The target is a putative PIN family toxin component of a toxin-antitoxin system from Gammaproteobacteria.

Target sequence: MAIKVVVDTNVLVAGLIGGKGPNREILRRCLEGELQPCVGNALYMEYQDLLNRENIQALCKQTSVTLMEFLDGFAQVCTPVDARYLWRPNLTDEADNHVVELAIAAGATYIITNNVNDFARAELKHLGYEVITPEQILRLLRA

Starting binder: MTQEEFKKLKKIVKEKLKEIEKSDDVSYIYYLVFQVRNIGKIVLSDEEASEESKKEMKKLLKKADKYKVSPEELKEFLEKN

Predicted complex (target, then binder):
Amino acid sequence: MAIKVVVDTNVLVAGLIGGKGPNREILRRCLEGELQPCVGNALYMEYQDLLNRENIQALCKQTSVTLMEFLDGFAQVCTPVDARYLWRPNLTDEADNHVVELAIAAGATYIITNNVNDFARAELKHLGYEVITPEQILRLLRA
Amino acid sequence: MTQEEFKKLKKIVKEKLKEIEKSDDVSYIYYLVFQVRNIGKIVLSDEEASEESKKEMKKLLKKADKYKVSPEELKEFLEKN
Repeated sequence: MAIKVVVDTNVLVAGLIGGKGPNREILRRCLEGELQPCVGNALYMEYQDLLNRENIQALCKQTSVTLMEFLDGFAQVCTPVDARYLWRPNLTDEADNHVVELAIAAGATYIITNNVNDFARAELKHLGYEVITPEQILRLLRA
Repeated sequence: MTQEEFKKLKKIVKEKLKEIEKSDDVSYIYYLVFQVRNIGKIVLSDEEASEESKKEMKKLLKKADKYKVSPEELKEFLEKN
């Protein structure tokens, strides 16, 4: 069974900017099926918003169209969220930590992020997921 | 899902597919495609949805196939860049 994860936006963007490295390896493992990424509307829009910024496109050395094509293909390997989550049009994207909400709704084991401190306010033990860096999860997968 | 729930999802998918055809905004098109595919996955994985409902949804989803990028193409992209 693939390990269900939520890939924080900083990991996706870093994996597209740089060459070899832990962030890119996370993306590769998602595409290969070892990691099962989850995505919802809020996270997808955040991915799109960042990849549409001119400075991000310059760092990636890619056009907007190419980055949207990558994002579309990445989303296709993602598992959709629980139907209840998709049926809740009142869920606001700006007030809550949408990555944490997605992880809870999807039953994800890990949130993969370079910024673990962004999640310090959440009570991780009570939410069923762990916050982990790309390097840390890759170490677990080698074990 | 019930037939009534399916009819609501079908209507939503049809409206999004029409909006895709009208738009010149690449990001907006891909966002709508993302939503259409997610609704499709929900219908096709629902064990209580009728076979007729699943066939109707598959037909609608084919209209989004022209925007599809394969996982192999993405792996090549990561290798090259």

Every structure and outcome here is a computed prediction, with nothing measured in a lab.

## Trial 1: Positions 77 and 79

What does F77S+E79L do in the binder's fourth helix? It is predicted to destabilize the complex greatly. Binder F77 lay against target Q62, T66 and F70, and E79 formed a salt bridge with target R28. The variant has no reliable placement. Serine probably gives up useful hydrophobic contact, though the two effects cannot be separated.

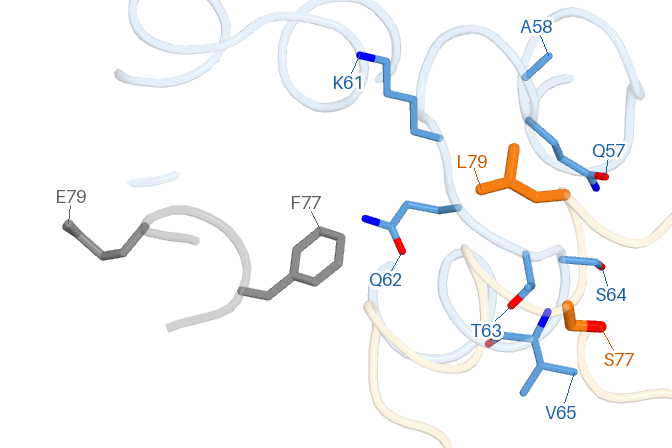
F77S+E79L overlaid on the earlier pose, with old side chains gray, new ones orange and target residues, including Q62 and V65, blue. These views use one predicted model apiece and draw its polar contacts as dashes; the text goes by what most predictions agree on, which may be fewer bonds.

## Trial 2: Position 34

How does F34I, in the second helix, fare? Predicted stability falls sharply. The phenylalanine touched target V39, G40, N41, Y44 and A75, whereas the variant cannot be placed confidently. A shorter, branched side chain may be unable to cover this broad patch.

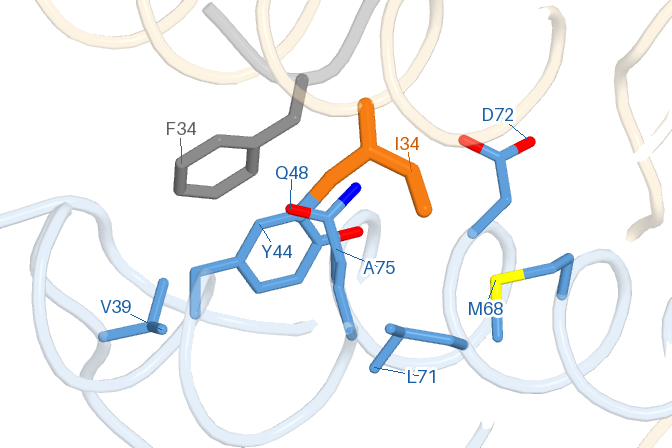
F34I beside target V39, Y44 and A75.

## Trial 3: Positions 37 and 81

What follows from R37Q+N81Y, in the second helix and tail? The pair is predicted to be strongly destabilizing. Binder R37 formed a salt bridge with target D72, and N81 hydrogen-bonded to target R24 and Q62. Neutral glutamine cannot keep that charge pairing, but with the new arrangement uncertain, either mutation could be responsible.

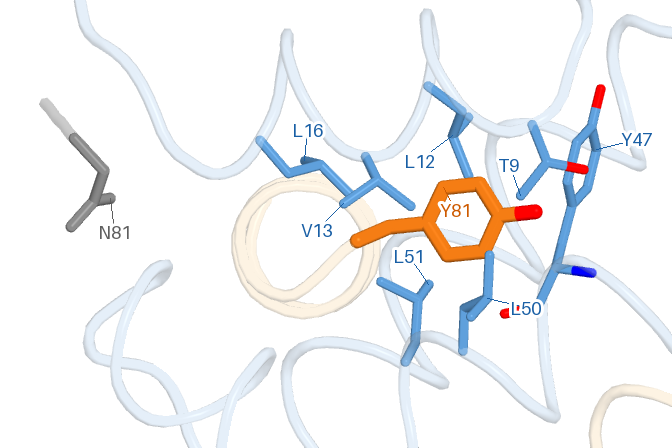
N81Y overlaid on the earlier pose, near target L12, L16 and Y47.

## Trial 4: Position 74

What happens with L74A in the fourth helix? It is predicted to stabilize the complex and is carried forward. Alanine touches target L31, F70 and G73, as leucine did. Binder P71 gains contact with target V77, while binder Y30 loses a backbone hydrogen bond to target Y44. The smaller side chain may let the helix settle more comfortably.

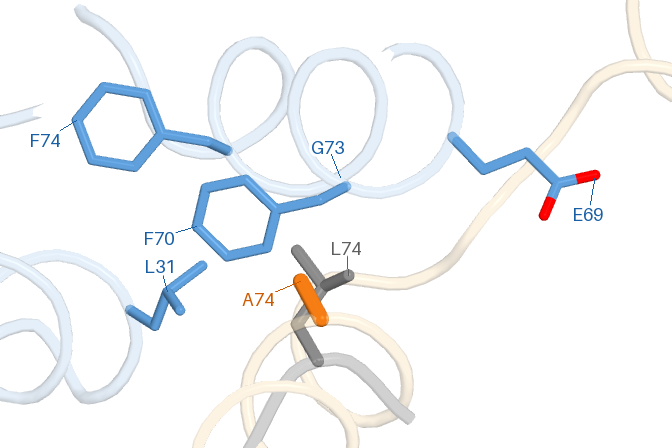
L74A facing target L31, F70 and G73.

## Trial 5: Positions 68 and 74

Where does K68L+A74F lead? It leads to a far less stable predicted complex than the best design so far. Binder K68, in a loop, lay against target Q76, and A74 against target L31, F70 and G73. No dependable pose emerges. Phenylalanine plausibly crowds the site, although K68L may contribute.

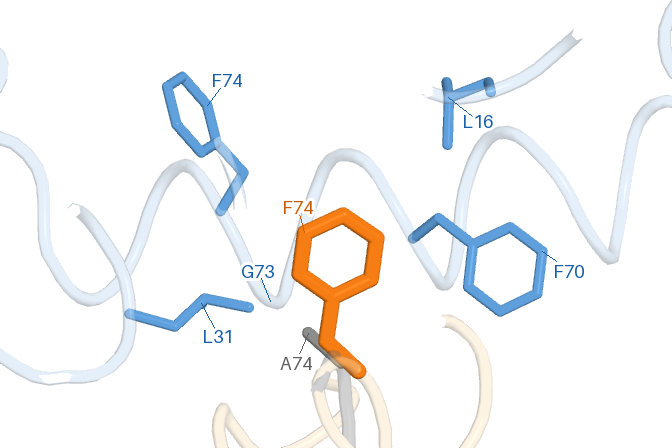
A74F among target L31, F70 and F74.

## Trial 6: Positions 31 and 78

How does the complex respond to Y31L+L78R, in the second and fourth helices? Severe destabilization is predicted. Binder Y31 touched target Y44 and M45, while L78 nestled against target L27, R28, L31 and F70. The new contacts are uncertain, but arginine's positive charge seems ill suited to a largely nonpolar site beside target R24 and R28.

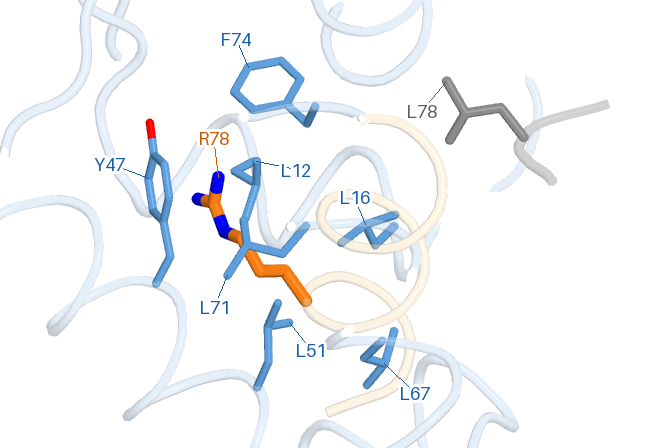
L78R overlaid on the earlier pose, near target L16, L71 and F74.

## Trial 7: Positions 38 and 68

What comes of N38Q+K68Y, in the second helix and a loop? The pair is predicted to stabilize the complex, and both mutations stay. Binder N38 touched target L86, whereas the longer glutamine hydrogen-bonds to the backbone of target V39 and touches P80. Tyrosine keeps lysine's contact with target Q76. Either mutation could supply the gain.

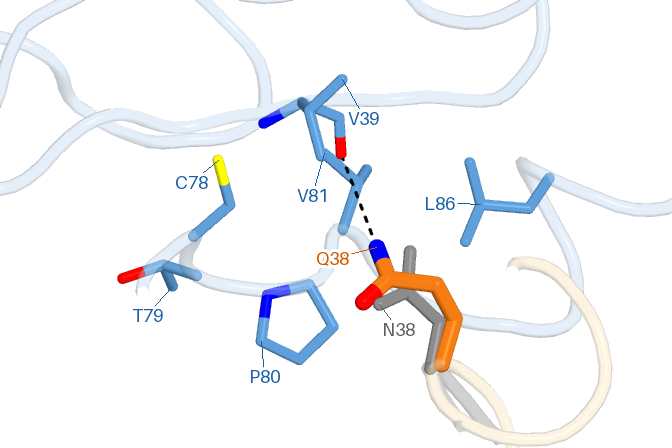
N38Q with target V39, P80 and L86.

## Trial 8: Positions 63 and 74

What is the effect of K63L+A74L? The complex is predicted to become much less stable. Binder position 63, in the third helix, makes no lasting target contact with either side chain. L74 keeps alanine's neighbors, but binder F34 loses target G40, and binder K41 loses its hydrogen bond to target A75. Together with trials 4 and 5, this suggests that bulk at 74 disturbs the wider fit.

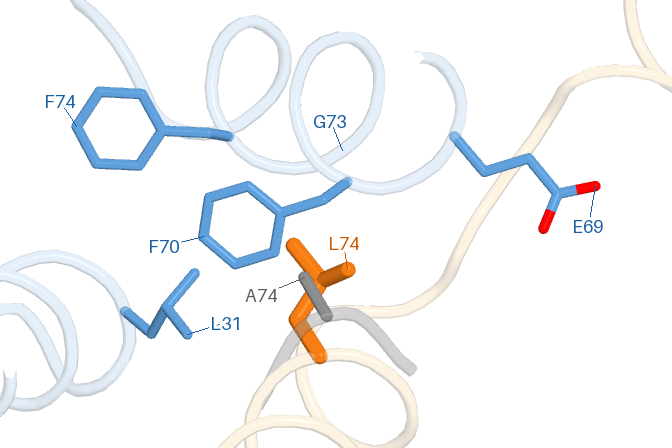
A74L beside target L31, F70 and G73.

## Trial 9: Positions 31 and 35

What does Y31L+Q35R change in the second helix? Predicted stability stays about level, and the pair is not kept. Leucine retains target Y44 but loses M45, while binder position 35 only grazes the target before and after. This tolerance points to L78R as the likelier problem in trial 6.

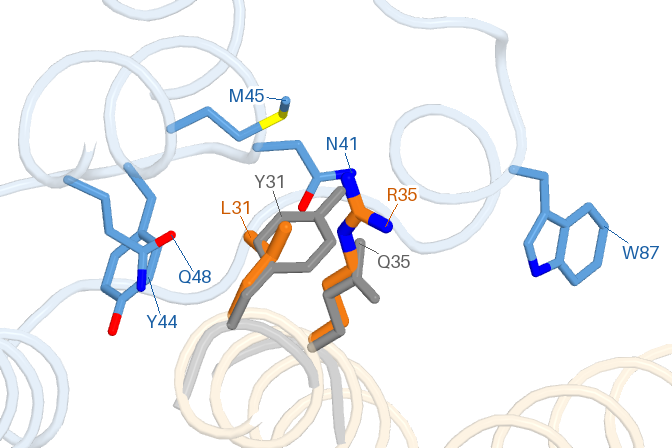
Y31L+Q35R near target N41, Y44 and M45.

## Trial 10: Positions 75 and 77

How does K75L+F77I play out in the fourth helix? It is predicted to stabilize the complex and becomes the best design so far. Leucine keeps lysine's contacts with target L31 and E32 and adds R28. Isoleucine keeps target F70, trading L16 and Q62 for T66 and E69. Better nonpolar packing may outweigh the hydrogen bonds lost at binder N81, though neither mutation is tested alone.

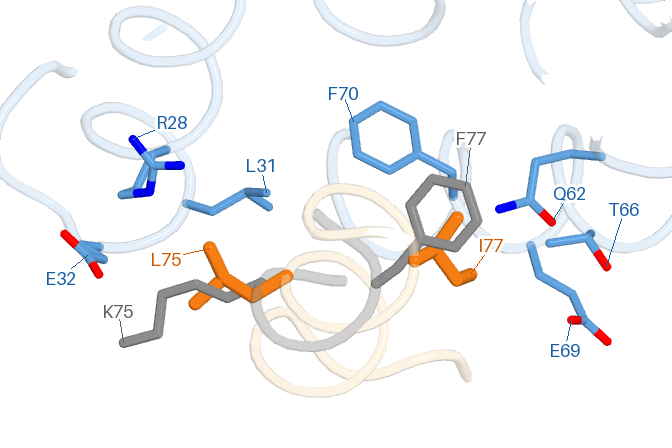
K75L+F77I with target R28, L31, T66 and F70.

## Trial 11: Position 30

What does Y30M do in the second helix? A large loss of stability is predicted. Tyrosine spanned target M68, E69 and D72, but methionine reaches only M68. Binder V26 also loses target V65 and M68, suggesting that the rigid ring helps seat this end of the helix.

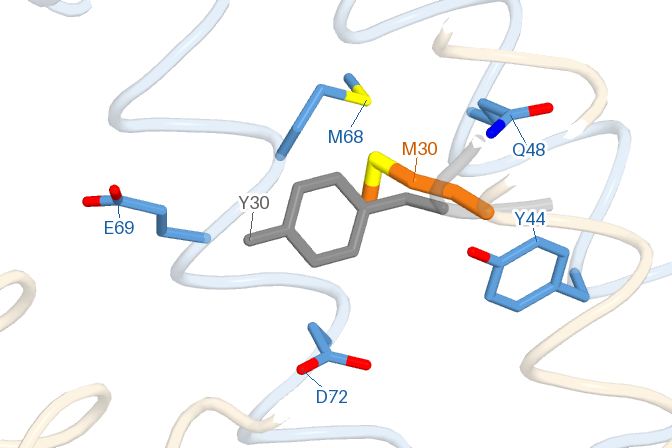
Y30M alongside target M68, E69 and D72.

## Trial 12: Positions 69 and 78

What about V69K+L78E, in a loop and the fourth helix? Together they are predicted to destabilize the complex heavily. Lysine keeps target E69 but loses valine's contacts with target D72 and G73. Glutamate touches only target R24, giving up L27, R28 and F70. Nearby opposite charges apparently do not repay the lost packing.

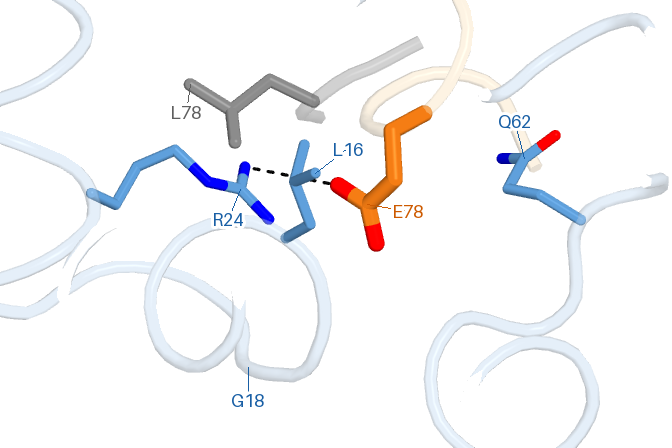
L78E near target L16, R24 and Q62, with the old binder overlaid on the new pose.

## Trial 13: Position 79

How does E79Y fare in the fourth helix? It leaves predicted stability essentially unchanged, so E79 stays. The salt bridge to target R28 gives way to tyrosine resting against target R24 and R28. The charge pair therefore seems replaceable by other contact.

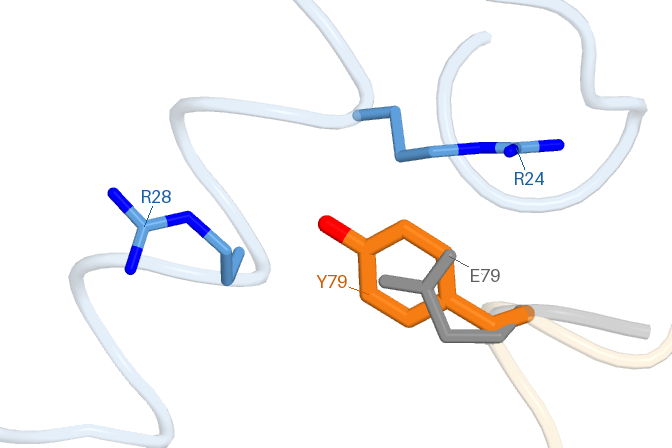
E79Y beside target R24 and R28.

## Trial 14: Positions 26 and 27

What results from V26P+S27L, early in the second helix? The prediction is a much less stable complex. Proline keeps valine's contact with target V65 but loses M68. Leucine still touches target N52 but cannot make serine's side-chain hydrogen bond to it. Either loss may matter, as may proline's constrained backbone.

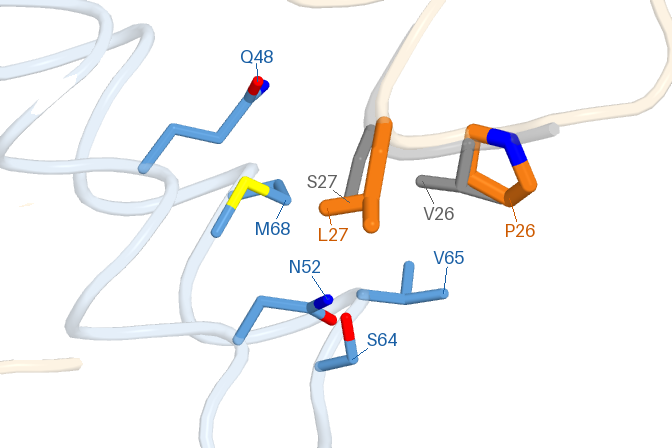
V26P+S27L with target N52, V65 and M68.

## Trial 15: Positions 27 and 80

Where does S27F+K80F leave the complex? It is predicted to be greatly destabilized. Binder S27 hydrogen-bonded to target Q48 and N52, while K80, in the tail, only brushed target Q62. The variant's placement is unresolved, but alongside trial 14 it suggests that position 27 suits a small polar residue.

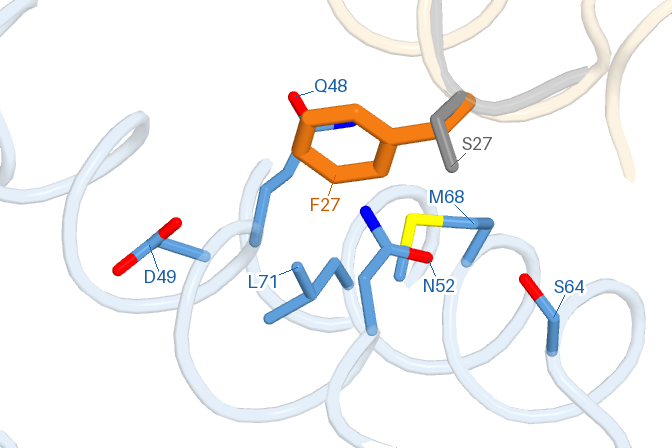
S27F overlaid on the earlier pose, near target Q48, N52 and M68.

## Trial 16: Position 9

What does L9F bring to the first helix? Predicted stability hardly moves, and L9 is retained. Leucine touched target W87, while phenylalanine touches target A83, apparently an even exchange of nonpolar contacts.

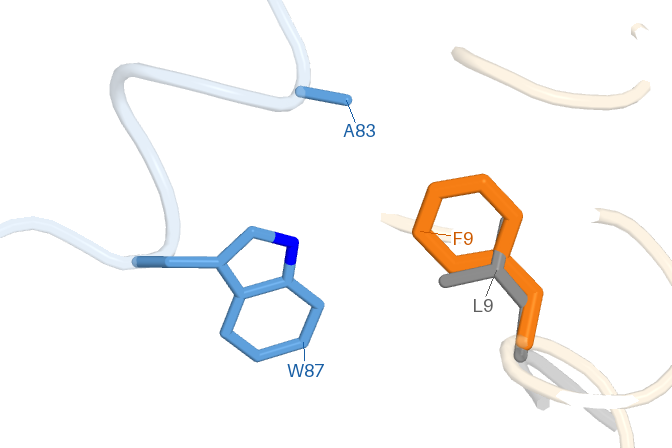
L9F with target A83 and W87.

## What the predictions favor

The best design overall comes from trial 10 and carries N38Q+K68Y+L74A+K75L+F77I. Its interface is confidently modelled, and its complex is predicted to be far more stable than the starting one.

Final binder: MTQEEFKKLKKIVKEKLKEIEKSDDVSYIYYLVFQVRQIGKIVLSDEEASEESKKEMKKLLKKADKYYVSPEEALEILEKN

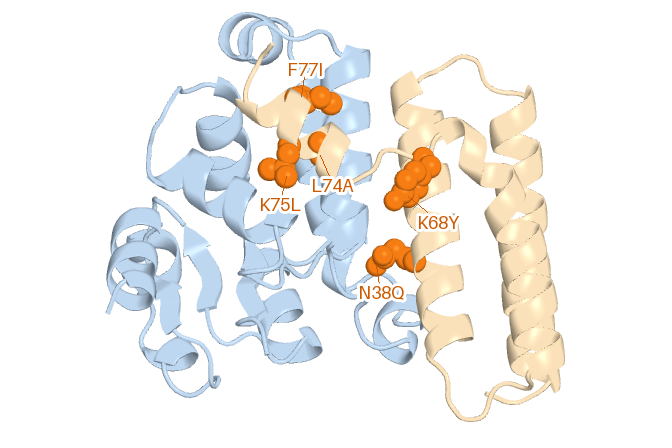
The final complex, with the target pale blue, the binder pale orange and side chains that differ from the start as orange spheres.

The binder's second and fourth helices carry most of the interface. In the second, the predictions favor aromatic rings at 30, against target M68, E69 and D72, and at 34, against target V39, Y44 and A75. Paired mutations more tentatively support valine at 26, a small hydrogen-bonding residue at 27 and arginine at 37, opposite target D72.

In the fourth helix, they favor small alanine at 74, with aliphatic side chains at 75, 77 and 78 covering the surface around target L27, L31 and F70. The preceding binder loop contributes Y68 and V69. Binder positions 9, 31 and 79 tolerate some change. The changes to avoid are removing the rings at 30 or 34 and, judging from paired mutations, adding bulk at 27 or 74 or putting polar or charged side chains at 69, 77 or 78.